Q: The binder covers a long loop and the following helix of its target, a zinc finger CGNR domain-containing protein from Actinomycetes.

The target is: MVTDRPAPGPLEEVRIVLNSDDRFHGVDHAADVGRLNRFLALAGSAYGPLPRSADLEPYRTFRDVTRELALHPSTATREAFNRIAARHPMTVEVREDAAQLRRAPSSGRSAVDRVVGESIASVHDAMVTGEWQRLRECERGDCRWIYYDPSPTQVMRWCSTDPCGNVMKVRAYRARRAADGASA

The starting 93-residue minibinder is: KLTLEEQVDIMSDLFLQYLEAEEEGEDKEEFMKELNKNANEEDKKWLEEVYDEIVEFVEEEEEEEDESDEDFNEIMKKFKKRARKFAKRRMKR

This is the structural model for those sequences.
Amino acid sequence: MVTDRPAPGPLEEVRIVLNSDDRFHGVDHAADVGRLNRFLALAGSAYGPLPRSADLEPYRTFRDVTRELALHPSTATREAFNRIAARHPMTVEVREDAAQLRRAPSSGRSAVDRVVGESIASVHDAMVTGEWQRLRECERGDCRWIYYDPSPTQVMRWCSTDPCGNVMKVRAYRARRAADGASA
Amino acid sequence: KLTLEEQVDIMSDLFLQYLEAEEEGEDKEEFMKELNKNANEEDKKWLEEVYDEIVEFVEEEEEEEDESDEDFNEIMKKFKKRARKFAKRRMKR
């Protein structure tokens, strides 16, 4: 489940950060550094291991603000994200056919500064490509996992067909069709 | 462009949405209205083709009257196999 339906490229690292608030299991993996580092390792994140308990609050603040921006874009959620981003200086790096945002040399040196700054650059790139709007929340009421919806008009509802797509709907459908056929 | 696996995933999600919609008594027009919201003509055509594949699958499963009742995994495996064949044919066009 942690790696199901990954987002493309660096956006996947942002999705992993957002899912460290694991509403499916009712667990905040960023409650302590040991839990967070186990979560990042299981997800295959390039960001781990992360670091000291002092990094947890900036990490959670960024995660929670960014989750709200992804799922409920508004003037308020944009301003909240921009306040964080204002503390993370960026520079442009030009390569062959493209320009890319990078953390500026003046960036903070903590591991959480690196994670947040790299994530901000990835959010920017995803907004430019149109991939940002494809991060969605699973519609199963007790799941709420953030997944990537690649469908043209974003029609998917669940992070996975099992368990979240409700396996029992298929079984109940078959039983109902068999009963209907017998009574016809 | 959607990869093969992305198409199978989307079709599988839509298959389960279709089963829910049928259980709730929605007809094709009701089901397709929300899917087609904000869709361009190319996307509407693709969604219509996927809908037709789902309906054909369901009709074929009904004709296999003695199917066992255990088998969400078997039903989904059959559907994904069909979805994969559909996606491969479409990618060649």

How do they meet?

A: The binder's first helix lies along that loop, with its other helices alongside. Every structure and outcome here is a computational prediction, not a laboratory measurement.

Q: In the first helix, D9 forms a salt bridge with target R5, and L14 rests on target V155. How does D9R with L14I compare with the start?

A: Its predicted affinity falls far short, with no reliable binding arrangement. Arginine may repel target R5, though either mutation could be responsible.

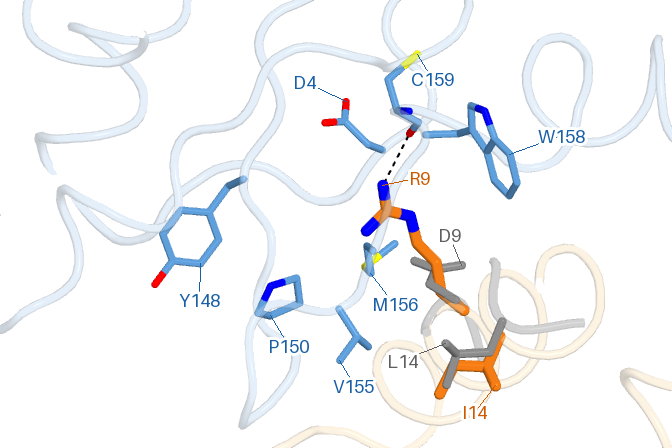
D9R and L14I near target P150, V155 and M156, with old side chains gray, new ones orange and target residues blue. Throughout, dashed lines are the polar contacts of just the one model drawn; the discussion ignores those that don't recur across predictions.

Q: E22 pairs with target R176, and F72, in the fourth helix, contacts target V167 and V170. Is E22K with F72M deleterious?

A: No, it is predicted to be neutral, so the start remains the working design. Those contacts disappear and M72 grazes target N166. A new hydrogen bond from binder N73 to that asparagine may compensate.

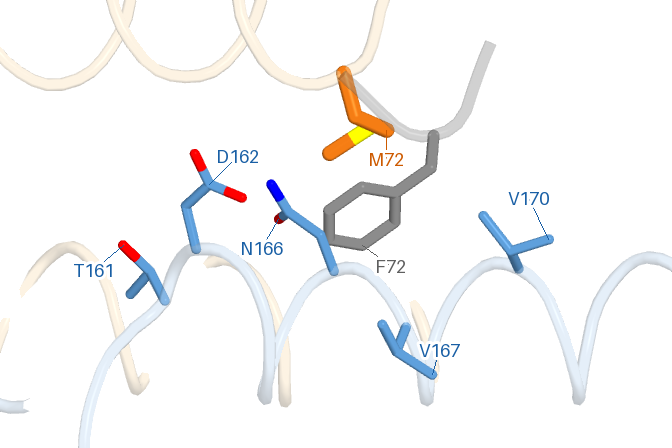
F72M beside target N166, V167 and V170.

Q: First-helix E6 lies against target P150, while second-helix M32 has no stable target contact. Does E6Q with M32L impair binding?

A: No, predicted binding improves, and this becomes the working design. Q6 still meets the proline and L32 has no lasting contact, so the contacts don't explain the gain.

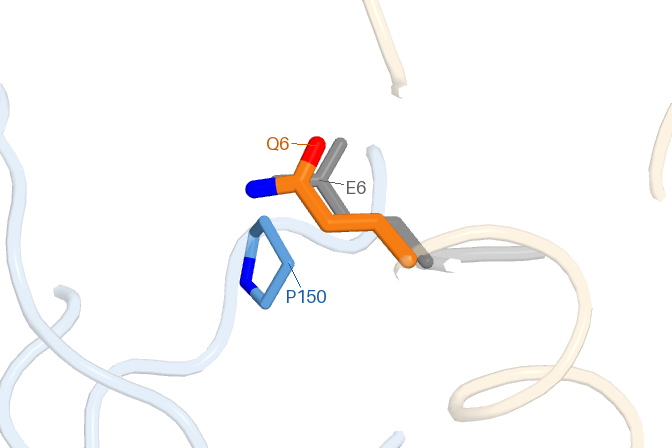
E6Q next to target P150.

Q: E22 still pairs with target R176, and F72 touches target V170. Does E22F with F72Y tighten or loosen the modelled complex?

A: It loosens it. F22 leans on target R176, and Y72 hydrogen-bonds to target T161's backbone, but binder W46 leaves target P152. That loss and the missing salt bridge may outweigh the additions.

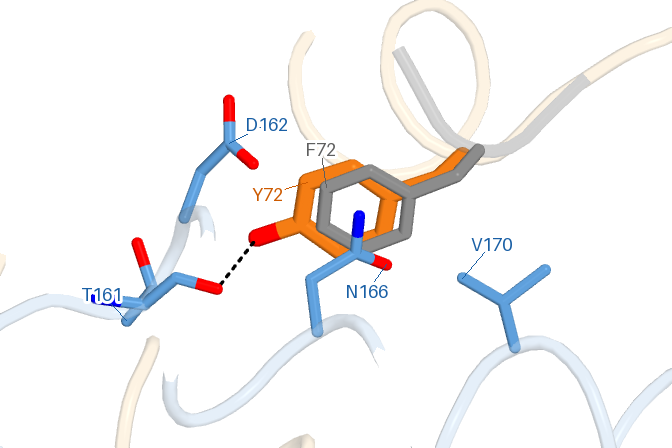
F72Y among target T161, D162 and V170.

Q: Fourth-helix N73 brushes target D162. True or false: the N73S variant binds less tightly.

A: False; predicted binding is roughly equal, and N73 stays. Serine gives up a contact that probably mattered little.

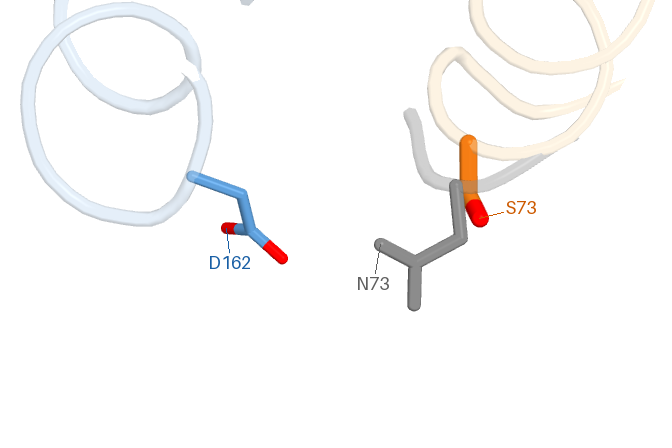
N73S near target D162.

Q: L2, in the opening loop, touches target P150. First-helix D13 pairs with target R5 and hydrogen-bonds to the backbone of target R157 and W158. How does L2K with D13L compare with the working design?

A: It is predicted to be far worse, with no dependable placement. Leucine cannot make aspartate's hydrogen bonds, a plausible cause, although L2K may contribute.

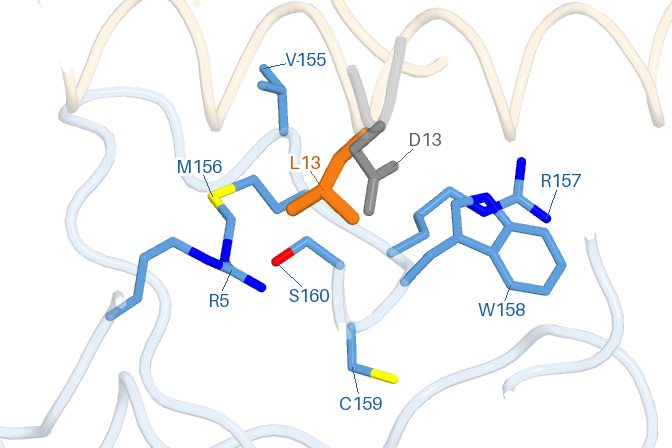
D13L beside target R5, R157 and W158.

Q: E64, in a binder loop, makes no lasting target contact. Is E64D deleterious?

A: No, it is neutral in the prediction and is not kept. Aspartate also finds no steady partner, so the shortening probably matters little.

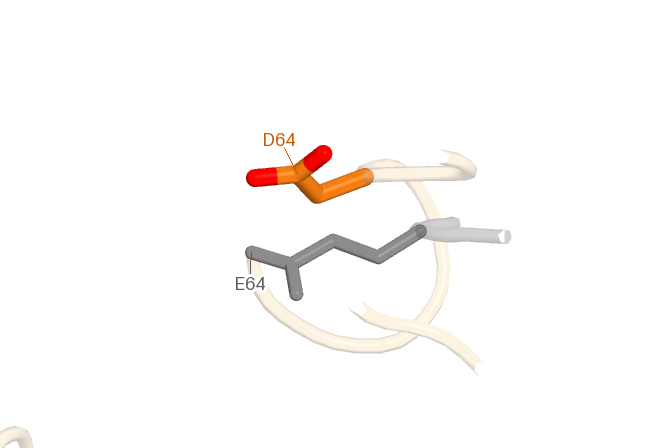
E64D, with no target residue close enough to show.

Q: L14 touches target V155. First-helix Q17 hydrogen-bonds to that valine's backbone and to target R157. Does L14F with Q17L impair binding?

A: Yes, predicted binding is severely impaired, and no convincing complex emerges. Lost hydrogen bonds, crowding by phenylalanine, or both could explain it.

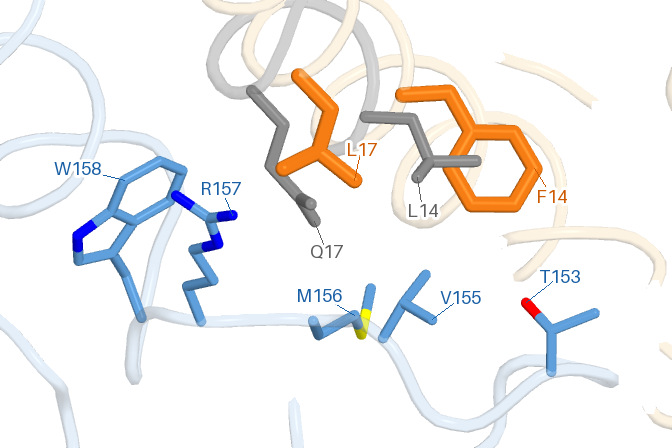
Q17L and L14F near target V155, R157 and W158.

Q: Binder loop residue D69 skims target R174. Does D69Q tighten or loosen the complex?

A: Neither; modelled binding is about the same, and D69 stays. Glutamine holds no steady contact, suggesting this charge is dispensable.

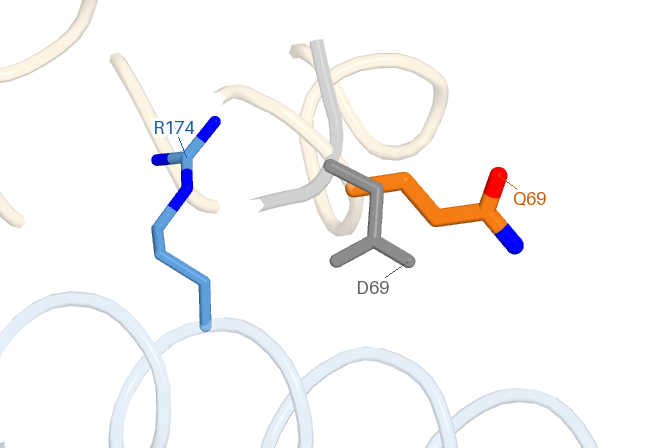
D69Q near target R174.

Q: Q6 rests on target P150, and binder loop residue S68 grazes target R174. True or false: Q6L with S68L binds less tightly.

A: True, by a large predicted margin. L6 contacts target R5 and P150, and L68 settles against target R174, but binder D13 loses its salt bridge to target R5. The added packing may displace a more valuable polar interaction.

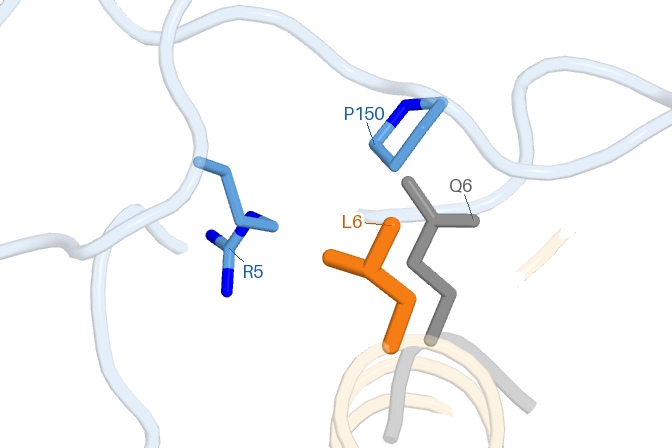
Q6L with target R5 and P150.

Q: L2 meets target P150, and D13 holds target R5 and the loop backbone. How does L2N with D13E compare in affinity?

A: It falls short of the working design in the prediction. N2 hydrogen-bonds to the proline's backbone and E13 keeps aspartate's partners, but binder Q6 and L14 lose target P150 and V155, respectively. The longer acid may shift the helix, though its effect isn't isolated.

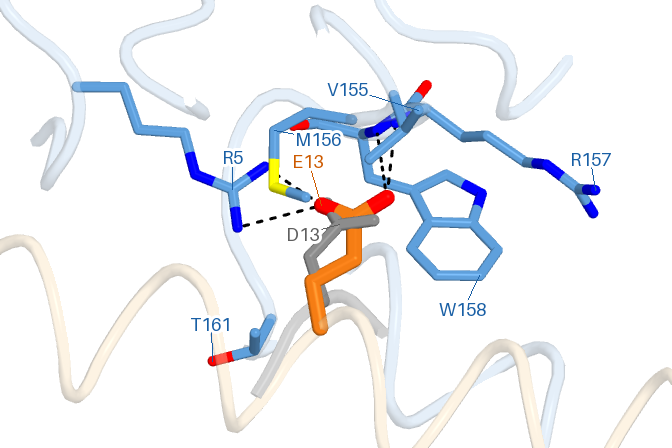
D13E near target R5, M156, R157 and W158.

Q: First-helix I10 nestles against target P150, S151 and M156. Is I10Q deleterious?

A: Yes, strongly so in the model, which cannot place the binder reliably. This largely nonpolar patch probably suits a hydrophobic side chain much better than an amide.

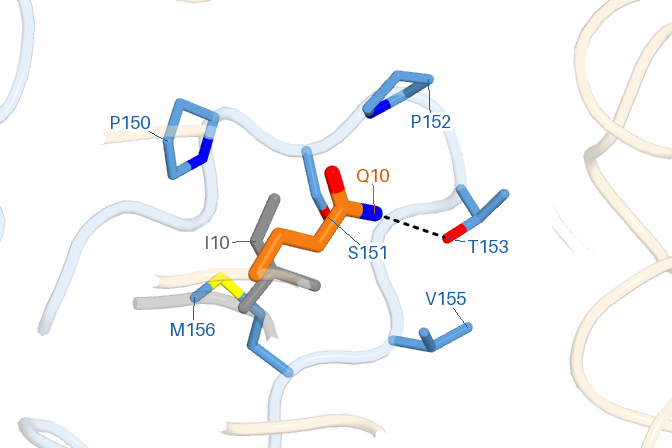
I10Q among target P150, S151 and M156.

Q: L14 sits against target V155. Does L14Y alone impair binding?

A: Yes, predicted binding drops sharply. Tyrosine only brushes target S151, T153, V155 and M156, suggesting that its ring cannot reproduce leucine's fit.

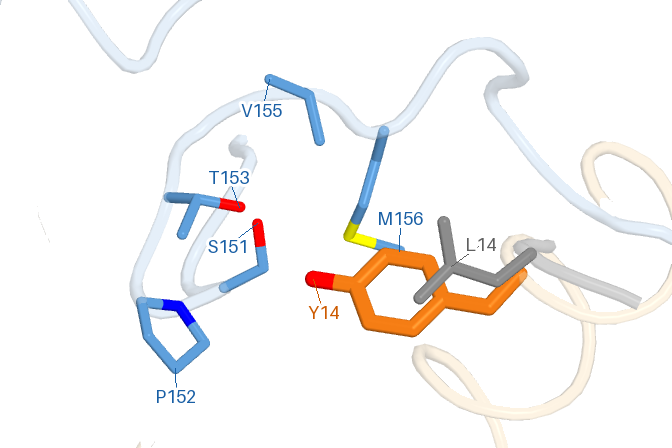
L14Y beside target S151, T153, V155 and M156.

Q: D9 pairs with target R5, and binder loop residue E70 skims target R174. Does D9M with E70D tighten or loosen the modelled complex?

A: It loosens it. M9 lies against target R5 and M156, while D70 grazes target R177. The lost salt bridge may be the cost, but E70D could share the blame.

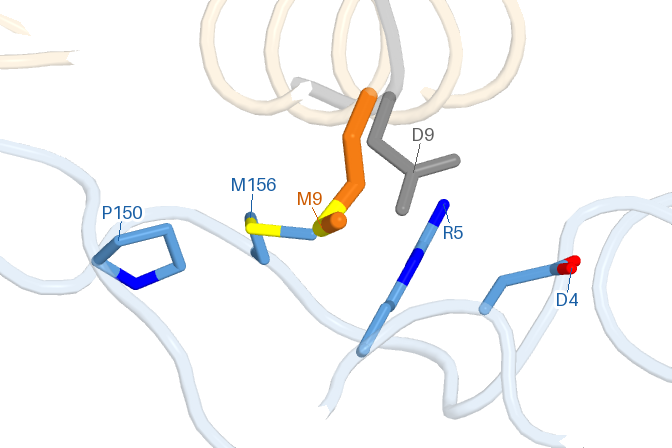
D9M near target R5 and M156.

Q: First-helix L19 contacts target Y173, and third-helix E61 forms a salt bridge with target R174. True or false: L19W with E61M binds less tightly.

A: False; it is predicted to bind more tightly, and both mutations join the working design. W19 spans target M168 and Y173, while M61 only brushes target R177. The broad ring plausibly covers more nonpolar surface, though neither mutation appears alone.

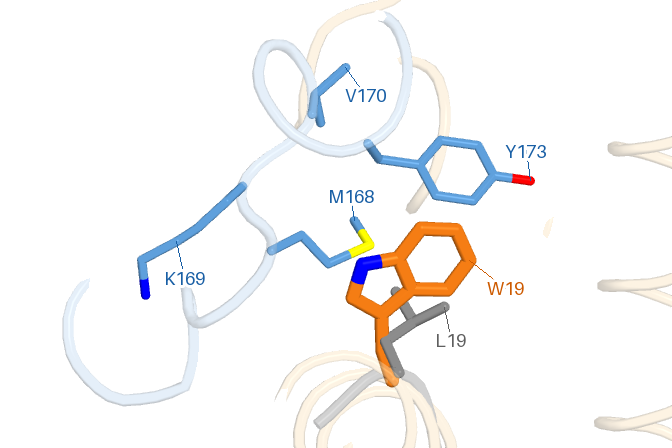
L19W beside target M168 and Y173.

Q: D9 retains its salt bridge to target R5 here. How does D9Q compare with the working design?

A: Its predicted affinity is lower. Glutamine touches target R5 and hydrogen-bonds to target D4's backbone, apparently a poor exchange for the negative charge.

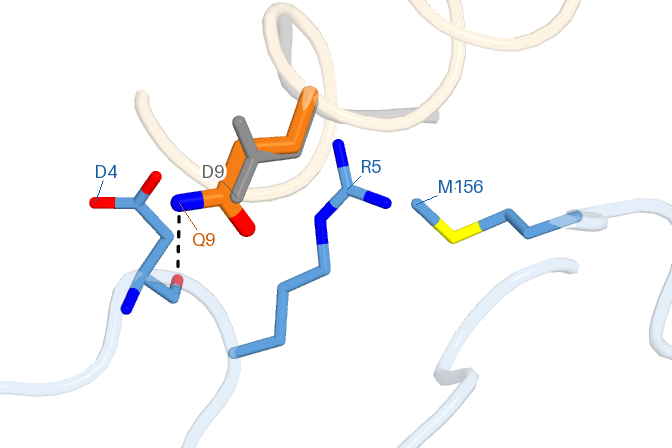
D9Q with target D4 and R5.

Q: Third-helix L47 lightly touches target T153, and E70 skims target V170 and R174. Is L47V with E70D deleterious?

A: Yes, predicted binding weakens. V47 still grazes the threonine, and D70 has no stable contact. These small changes don't clearly explain the decline.

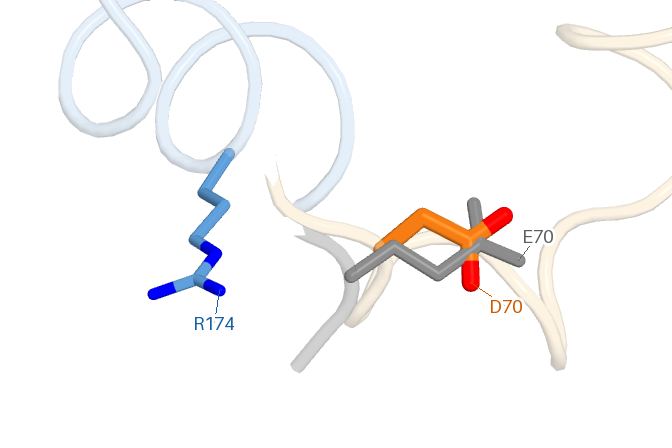
E70D near target R174.

Q: L47 has only that faint contact with target T153. Does L47Y impair binding?

A: No, predicted binding improves, and the mutation is kept. Tyrosine lies against target P152 and V155 and hydrogen-bonds to target T153's side chain and backbone. Its reach and hydroxyl likely outweigh two lost contacts, binder L14 with target V155 and binder E23 with target R176.

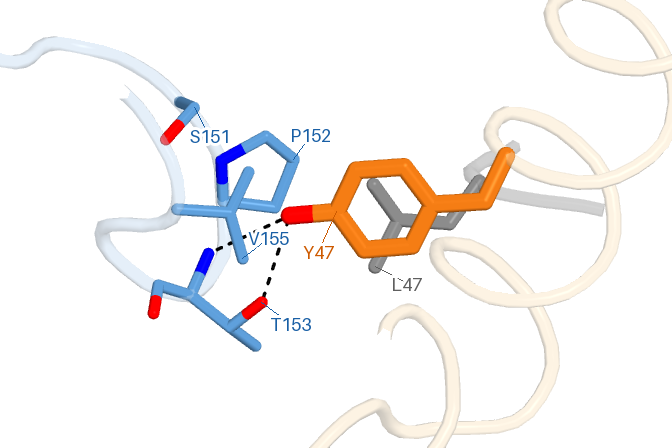
L47Y among target P152, T153 and V155.

Q: Which design is best overall?

A: The one carrying E6Q, M32L, L19W, E61M and L47Y, predicted to bind far better than the start, with a confidently modelled interface: KLTLEQQVDIMSDLFLQYWEAEEEGEDKEEFLKELNKNANEEDKKWYEEVYDEIVEFVEEMEEEEDESDEDFNEIMKKFKKRARKFAKRRMKR

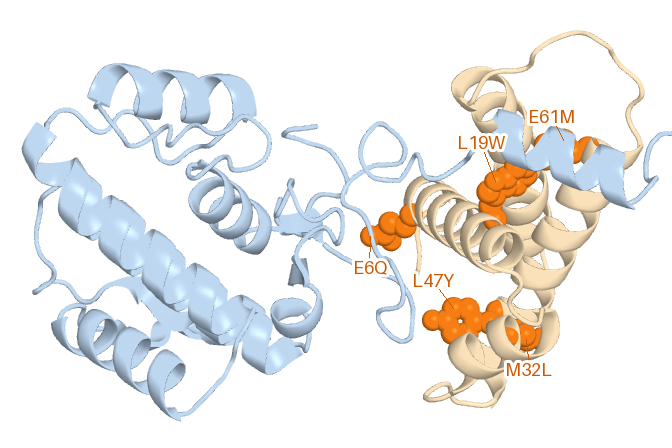
The final complex, with the target pale blue, the binder pale orange and the mutated side chains as orange spheres.

Q: What does this target want from a binder?

A: The predictions favor a first helix that combines close packing with hydrogen bonds to the target loop's backbone. That means hydrophobic I10 against target P150 and M156, leucine at 14, polar D13 and Q17 along target V155 to W158, and an acid at 9 near target R5. Around this core, they favor tyrosine at 47 reaching target T153 and, less certainly, tryptophan at 19 across target M168 and Y173.

They disfavor glutamine at 10, aromatic rings at 14 and removing the charge at 9. Variants that alter 13 or 17 also lose, though always with a second mutation. The tested changes at binder positions 64, 69 and 73 make little predicted difference, and extra contacts seem a poor trade when they disturb the core.